# Nanobody variants against a bacterial CENP-V/GFA domain-containing protein

The target was a bacterial CENP-V/GFA domain-containing protein, possibly a single domain of it.

Target sequence: MDKDIIHKGGCGCGAVRFEAYGEPTRTVVCHCRYCQTRTGSAFGANVYFADEKVQFSGEMKTYVFTNNADRSFTNWFCPTCATTVAWAVELRPGWTGIAMGAFDPPTFWATPDAEIFCRSRAPFIETTSADQDETSGYYDPKHAERDGLQLD

Starting nanobody: QVQLVETGGGLVQPGGSLRLSCTASGFTFSHNSMHWVRQAPGKGLEWLSGIRSIGGQAFYADSVKGRFTISRDNAKNTLYLQMNSLQPDDTAVYFCAKLDPDSFDLTFAYWGQGTQVTVSS

Predicted complex (target, then binder):
């Protein structure tokens, strides 16, 4: 811990804070419909740390999605200001994805390693990651798309 | 130094139940996700279940969903695995484990000595 960089951040109102220690394991931009609807933005951007490298303070609420491949995703958000601060994915059951925009300035210190579900990229977005996938290596849909979501 | 000690294994008949325990020391238990893995005779390690540090969110391999329940008691630094509807192919040494924080996969840096579970009629 003595050599670890500490990355701090939190929700918009300050009620939820976090510290993330050291280097992230992955930084991913996801253009899928879940990430667009969950964030209310053109994509989701996550900076992943092992759970033991992240500490939170303040009360958070959760919401769990299940996609058409029967995989769950959990959003952790501030109940006061609704900022999504973090989430977890079923296939990475020891990692926390920190919302990239939740870091204190300089906010965008992490550079995305990869972009996934690029087939759903918003038309006004141009990205520069060298590793871009049309879906992801773990996408295996089990069910028909739900109306209005067009889950990629 | 990190120590993980599993207990609660034994011999059971098919359809039976066992509850495994794992006592942890040498690290901040409440800050770490904790996991159960097993190794059947002649086979590699199989991840079974994990429980996150905050909120107790649990995840399961498809092979054990609905039959096994992971839980933790942070005040006692103890991890549990309730195993129901056991079948002969559940026969294995069961380990509790701490993830390698740099792996971004199910690679473990520490595990205990294991406890033998044998399911046989």
């Amino acid at each position: 811990m003595d050599k670890d960089i500490i990355h701090k951040g939190g929700c918009g109102c300050g009620a939820v804070r976090f510290e993330a220690y050291g280097e992230p394991t992955r930084t991913v931009v996801c253009h899928c419909r879940y990430c667009q609807t969950r964030t209310g933005s053109a994509f989701g951007a996550n900076v992943y740390f092992a759970d033991e490298k992240v500490q939170f303070s303040g009360e958070m609420k959760t919401y769990v999605f299940t996609n058409n491949a029967d995989r769950s995703f959990t959003n952790w958000f501030c109940p006061t200001c609704a900022t999504t601060v973090a989430w977890a994915v079923e296939l990475r059951p020891g990692w926390t994805g920190i919302a990239m925009g939740a870091f204190d300035p300089p906010t965008f210190w992490a550079t995305p390693d990869a972009e996934i579900f690029c087939r759903s990229r918003a038309p006004f977005i141009e990205t520069t990651s060298a590793d871009q996938d049309e879906t992801s290596g773990y996408y295996d849909p089990k069910h028909a798309e739900r109306d209005g979501l067009q889950l990629d | 130094q990190v120590q993980l000690v599993e207990t609660g294994g034994g011999l059971v008949q098919p359809g039976g139940s066992l509850r495994l325990s794992c006592t942890a020391s040498g690290f901040t238990f409440s800050h770490n996700s904790m996991h159960w893995v097993r190794q059947a005779p002649g086979k590699g390690l199989e991840w079974l279940s994990g429980i996150r540090s905050i909120g107790g969110q649990a995840f399961y391999a498809d092979s054990v969903k609905g039959r096994f329940t992971i839980s933790r008691d942070n005040a006692k630094n103890t991890l549990y695995l309730q195993m129901n509807s056991l079948q002969p192919d559940d026969t294995a040494v069961y380990f509790c484990a701490k993830l390698d924080p740099d792996s971004f996969d199910l690679t473990f840096a520490y595990w205990g000595q294991g406890t033998q579970v044998t399911v046989s009629s």

The site on the target combined a helical stretch (D51, E52, K53), strand residues including T25, Y48, W76, A88 and W95, and loop residues including M60, E90 and P93. Numbering is sequential along each chain and follows no antibody scheme.

Every structure and effect reported here was computed, not measured. Each trial made an edit to the baseline, the best design up to that point, and was compared with it.

## Trial 1: D102->M

In the binder's CDR3, D102 formed a salt bridge with target K53. Replacing it with methionine gave a far poorer predicted binder, and the starting design remained the baseline. The variant could not be placed reliably on the target. Methionine has no charge to offer the lysine, so the loss of that pairing was a plausible cause.

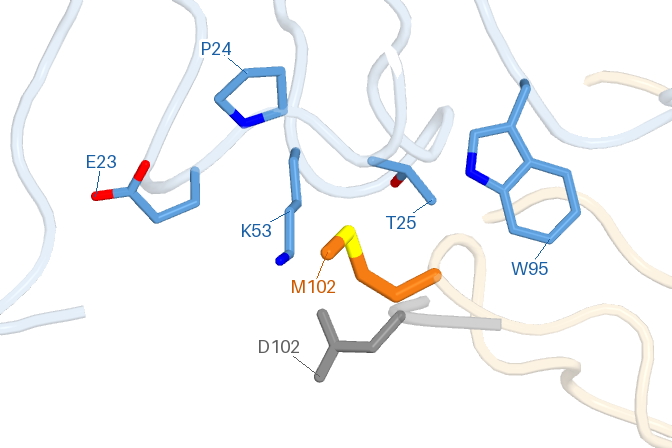
D102->M laid onto the earlier design's pose near target T25, K53 and W95, with the old side chain gray, the new one orange and target residues blue. Each close-up shows one of several predicted models, with close polar atoms joined by dashes; some don't hold up in repeat predictions, and the text doesn't count them.

## Trial 2: P101->L

The neighboring CDR3 residue, P101, rested against target E52. With leucine there, predicted affinity fell sharply, and proline stayed. No dependable binding geometry emerged. Proline's ring restricts the backbone, and leucine may have failed to hold the loop in the same shape.

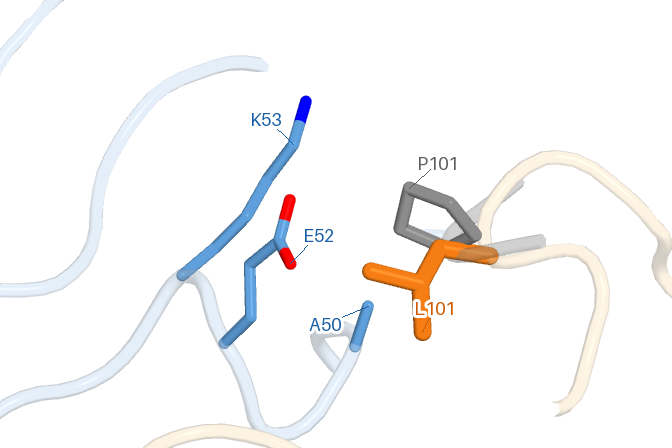
P101->L beside target A50, E52 and K53.

## Trial 3: P101->G

Glycine next replaced the same binder proline facing target E52. This was predicted to diminish binding greatly and was dropped. The arrangement of the complex was again uncertain. Since both a larger and a smaller residue fared badly, backbone restraint seemed a likelier explanation than size.

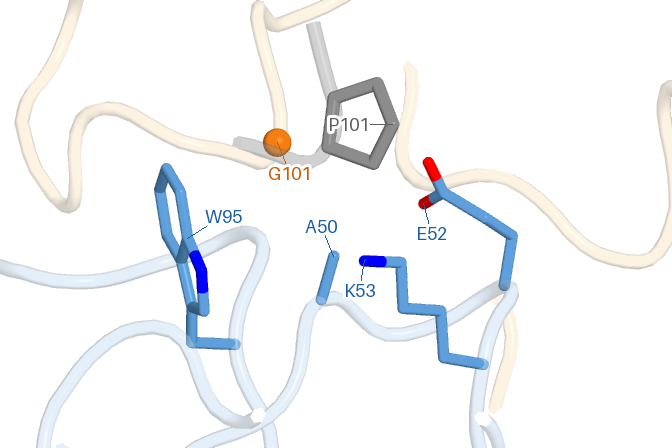
P101->G with target A50, E52, K53 and W95.

## Trial 4: D100->I

Binder D100, in CDR3, only grazed target W95. The isoleucine variant was a much poorer predicted binder and was set aside. It had no well-defined position on the target. So faint an original contact did not explain the loss, though the aspartate may have supported the loop's own conformation.

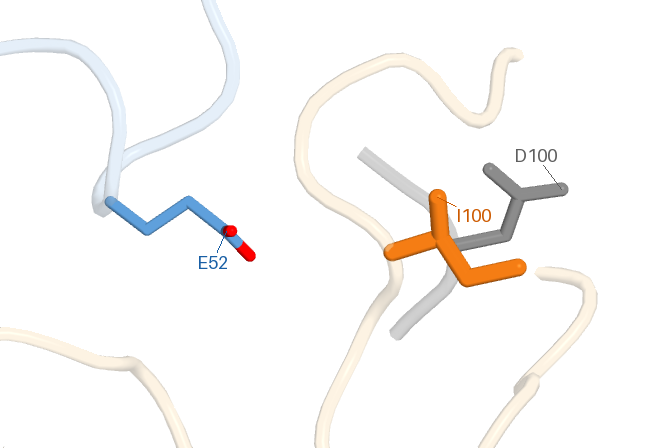
D100->I laid onto the earlier design's pose, near target E52.

## Trial 5: R52->T

In CDR2, binder R52 lay against target D51, formed a salt bridge with it and hydrogen-bonded to target T96. Predicted affinity fell steeply with threonine, so the baseline stood. The prediction offered no trustworthy contacts to inspect. A short, branched side chain probably could not fill the space that arginine had spanned.

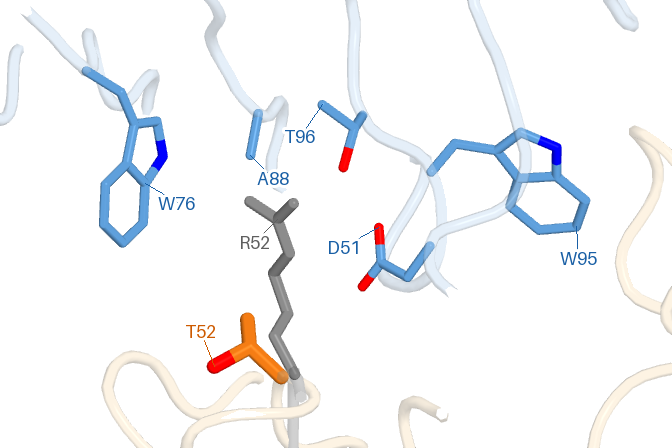
R52->T overlaid on the earlier design's pose, among target D51, W76, A88, W95 and T96.

## Trial 6: F104->L

F104 of the binder's CDR3 nestled among target T25, R26, Y48, R92 and W95, with a backbone hydrogen bond to R92. Leucine was predicted to diminish binding severely and was not kept. The nanobody's placement became unreliable. Hydrophobicity alone was apparently insufficient in a pocket whose aromatic and arginine side chains would suit a broad, flat ring.

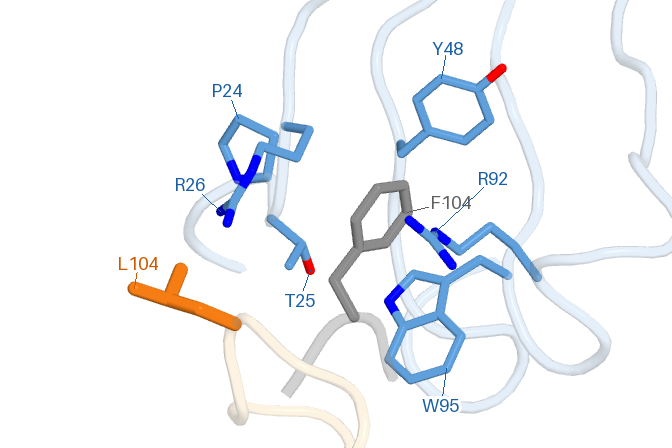
F104->L laid onto the earlier design's pose, among target T25, R26, Y48, R92 and W95.

## Trial 7: S53->T

Binder S53, in CDR2, made only glancing contact with target D51. Threonine added just a methyl group, yet it produced a far poorer predicted binder, and serine remained. No convincing complex was obtained. Branching so near the backbone may have crowded the loop, but the contacts did not establish this.

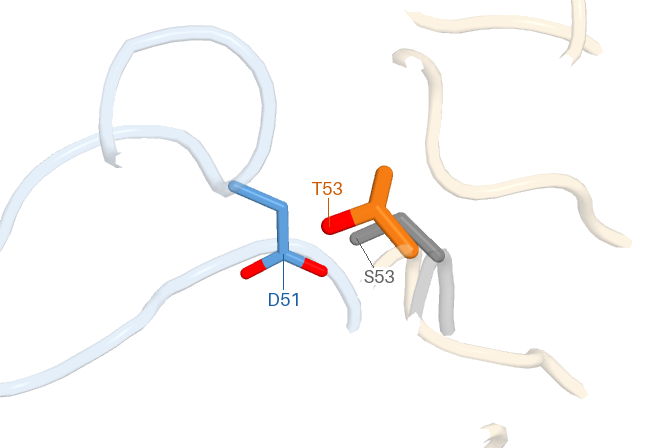
S53->T next to target D51.

## Trial 8: R52->M

Methionine replaced binder R52, the residue that paired with target D51 and hydrogen-bonded to target T96. Predicted affinity rose, and this variant became the baseline.

M52 fitted against target D51, A88, G94 and T96. Elsewhere in CDR2, S53 gained a backbone hydrogen bond to target D51, I54 met target M60, and Q57 met target W76. The salt bridge was therefore dispensable. Taken with the threonine result, this suggested that the position needed a long, unbranched side chain, and that a nonpolar one let the loop settle more closely.

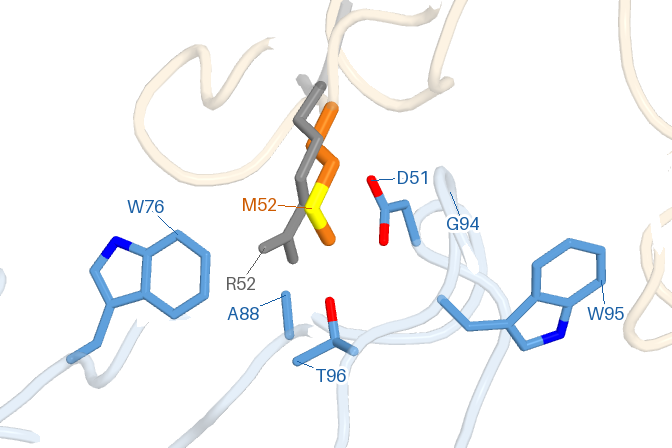
R52->M among target D51, W76, A88, G94, W95 and T96.

## Trial 9: H31->Y

In CDR1, binder H31 touched target Q55 and shared a backbone-to-backbone hydrogen bond with target E52. Tyrosine made a poorer predicted binder and was discarded. Both interactions persisted, so the contacts left the decline unexplained. The larger ring may simply have been harder to accommodate.

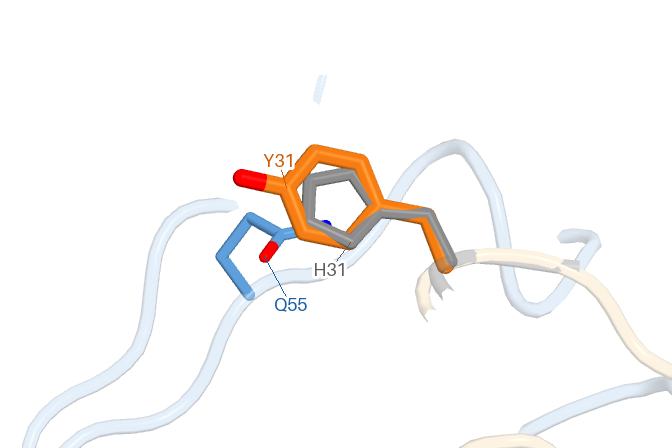
H31->Y beside target Q55.

## Trial 10: F104->W

Tryptophan took the place of binder F104 in the pocket formed by target T25, R26, Y48, R92 and W95. The edit was predicted to boost binding and joined R52->M in the baseline.

W104 kept all those partners and the backbone hydrogen bond to target R92, while binder L99 gained contact with target G94. The larger ring system probably filled the same pocket more completely, consistent with the poor result for the smaller, nonaromatic leucine.

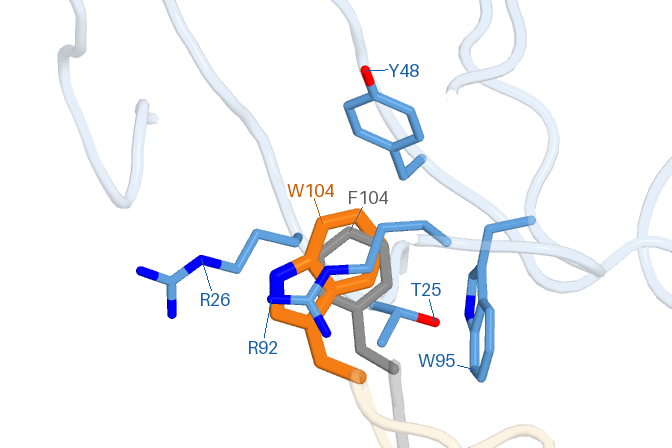
F104->W surrounded by target T25, R26, Y48, R92 and W95.

## Trial 11: P101->R

Binder P101, still resting on target E52, was changed to arginine. Predicted affinity fell a long way, and the edit was rejected. R101 kept that contact and formed salt bridges with target D2 and E52, but binder S33 lost its contact with target D51. As with leucine and glycine, the likely cost was proline's control of the loop, which new charge pairs did not appear to offset.

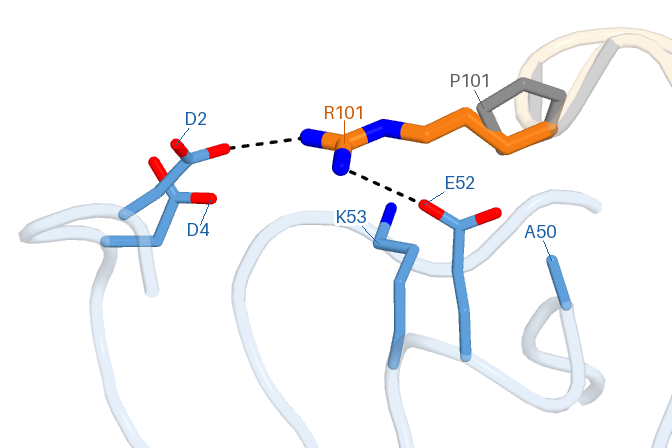
P101->R with target D2, D4, A50, E52 and K53.

## Trial 12: S103->D

S103 in the binder's CDR3 lightly brushed target T25 and W95. Aspartate left predicted affinity about the same, and the baseline was unchanged. D103 had only marginal contact with target W95, suggesting that neither side chain contributed much to the interface.

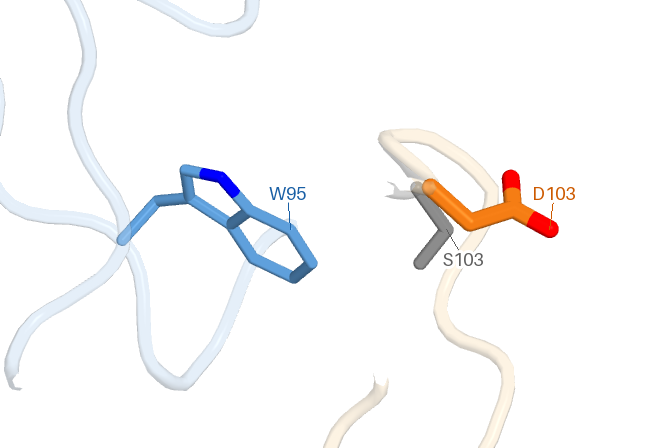
S103->D near target W95.

## Trial 13: S33->N

Binder S33, in CDR1, sat against target D51. Exchanging it for asparagine was predicted to diminish binding drastically, so serine was retained. The variant's orientation on the target was unresolved. One possible reading was that the space beside target D51 had no room for the larger amide.

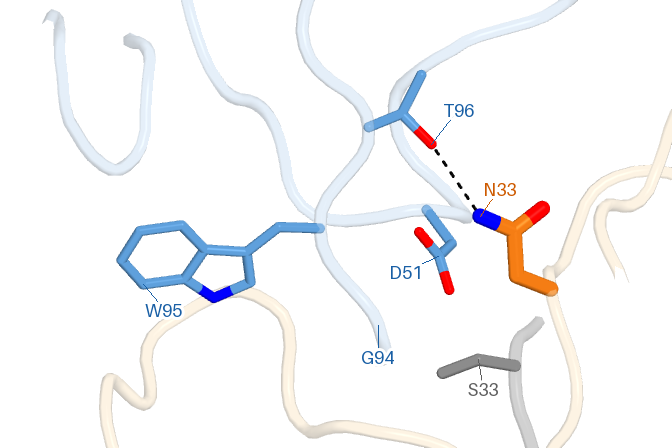
S33->N with target D51, G94, W95 and T96.

## Trial 14: G55->M

G55 in the binder's CDR2 had no consistent contact with the target. The methionine variant was a better predicted binder and became the baseline, now R52->M + F104->W + G55->M.

M55 reached target M60 and W76. Binder M52 also gained contact with target W76 and W95, and binder S53 added a hydrogen bond to target D51. The flexible, nonpolar side chain probably covered a hydrophobic patch that glycine had left open, helping its neighbors to seat as well.

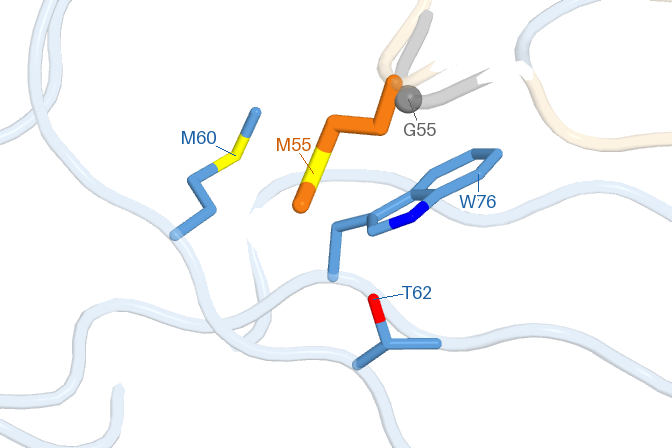
G55->M beside target M60, T62 and W76.

## Trial 15: S53->R

Binder S53 now hydrogen-bonded to target D51 through both backbone and side chain. With arginine, predicted affinity fell, and the edit was not carried forward.

R53 kept the backbone bond, formed a salt bridge with target D51 and hydrogen-bonded to the backbone of target D51 and V54. However, binder I54 shifted from target M60 toward D51 and T96, and binder H31 lost its hold on target Q55. As threonine had suggested, a residue larger than serine seemed to disturb the surrounding fit.

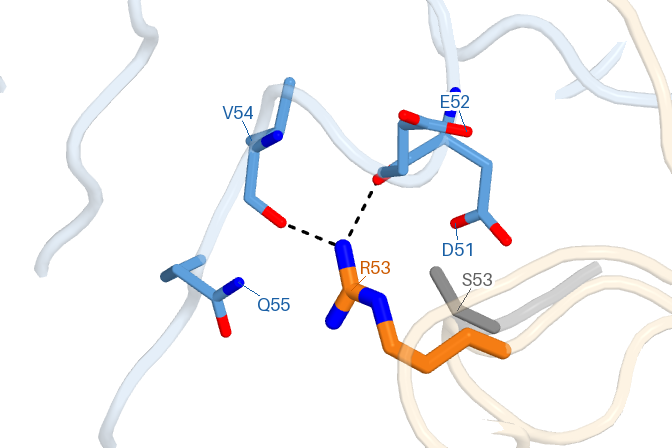
S53->R among target D51, E52, V54 and Q55.

## Trial 16: F59->N

The ring of binder F59, in CDR2, lay across target A88, V89, E90 and P93. Asparagine was predicted to diminish binding, and phenylalanine stayed. N59 reached only E90 and P93 of that stretch. Binder Q57 gained a hydrogen bond to target T74, but binder M52 and I54 parted from target T96 and M60, respectively. A small polar group probably covered this largely nonpolar surface less well.

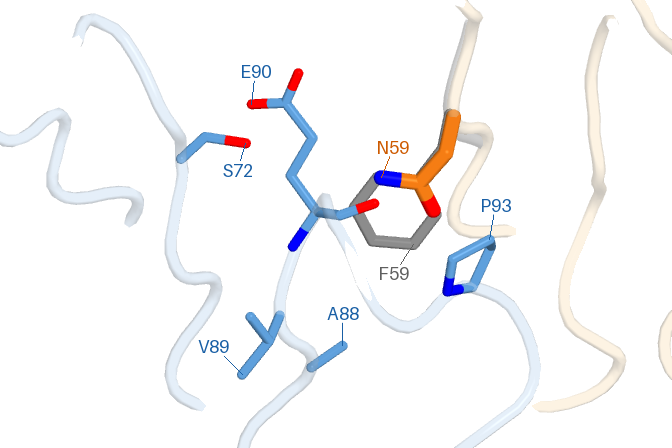
F59->N with target S72, A88, V89, E90 and P93.

## Trial 17: D105->L

Binder D105, in CDR3, skimmed target R92 and W95. The leucine variant was neither a clearly better nor a clearly poorer predicted binder, so the baseline held. L105 scarcely reached target W95. The position was probably too peripheral for the loss of charge to matter.

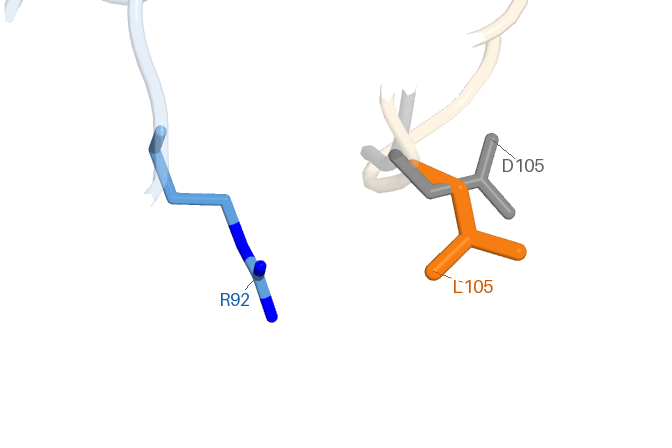
D105->L near target R92.

## Trial 18: H31->T

Binder H31 touched and hydrogen-bonded to target Q55, alongside its backbone bond with target E52. Predicted affinity was essentially unchanged with threonine, and histidine was kept. T31 preserved the backbone bond but gave up the interactions with target Q55, which suggested that those added little.

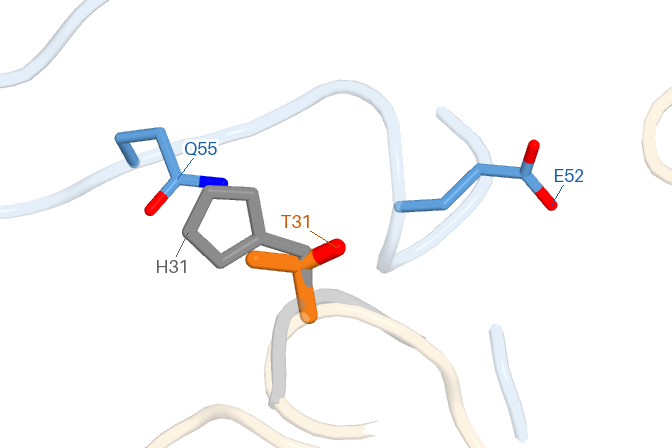
H31->T beside target E52 and Q55.

## The best design and what the target favored

The best design carried R52->M + G55->M + F104->W. It was a far better predicted binder than the start, and its interface was modelled with confidence.

Final sequence: QVQLVETGGGLVQPGGSLRLSCTASGFTFSHNSMHWVRQAPGKGLEWLSGIMSIMGQAFYADSVKGRFTISRDNAKNTLYLQMNSLQPDDTAVYFCAKLDPDSWDLTFAYWGQGTQVTVSS

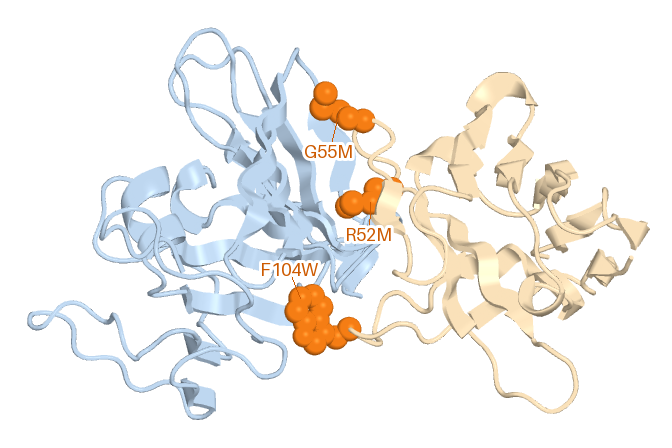
The whole final complex, with the target pale blue, the binder pale orange and the side chains that differ from the start as orange spheres.

The predictions favored generous nonpolar contact in two regions. In CDR3, position 104 needed a large aromatic residue for the pocket around target Y48, R92 and W95, with tryptophan ahead of phenylalanine and leucine far behind. In CDR2, methionines at 52 and 55 suited the surface around target M60, W76 and A88, while an aromatic ring at 59 did better than a small amide.

Near the target's charged helix, the predictions favored keeping small serines at binder 33 and 53 beside target D51, proline at 101 against target E52, and aspartate at 102 opposite target K53. Binder D100 was also worth keeping despite its minimal contact. Binder positions 103 and 105 tolerated the edits tried, and 31 accepted threonine better than tyrosine.

The changes to avoid, on these predictions, were replacing binder P101, enlarging S33 or S53, making D100 or D102 hydrophobic, and putting a short side chain at 52, 59 or 104. Added salt bridges did not improve predicted binding where they came at the expense of neighboring contacts.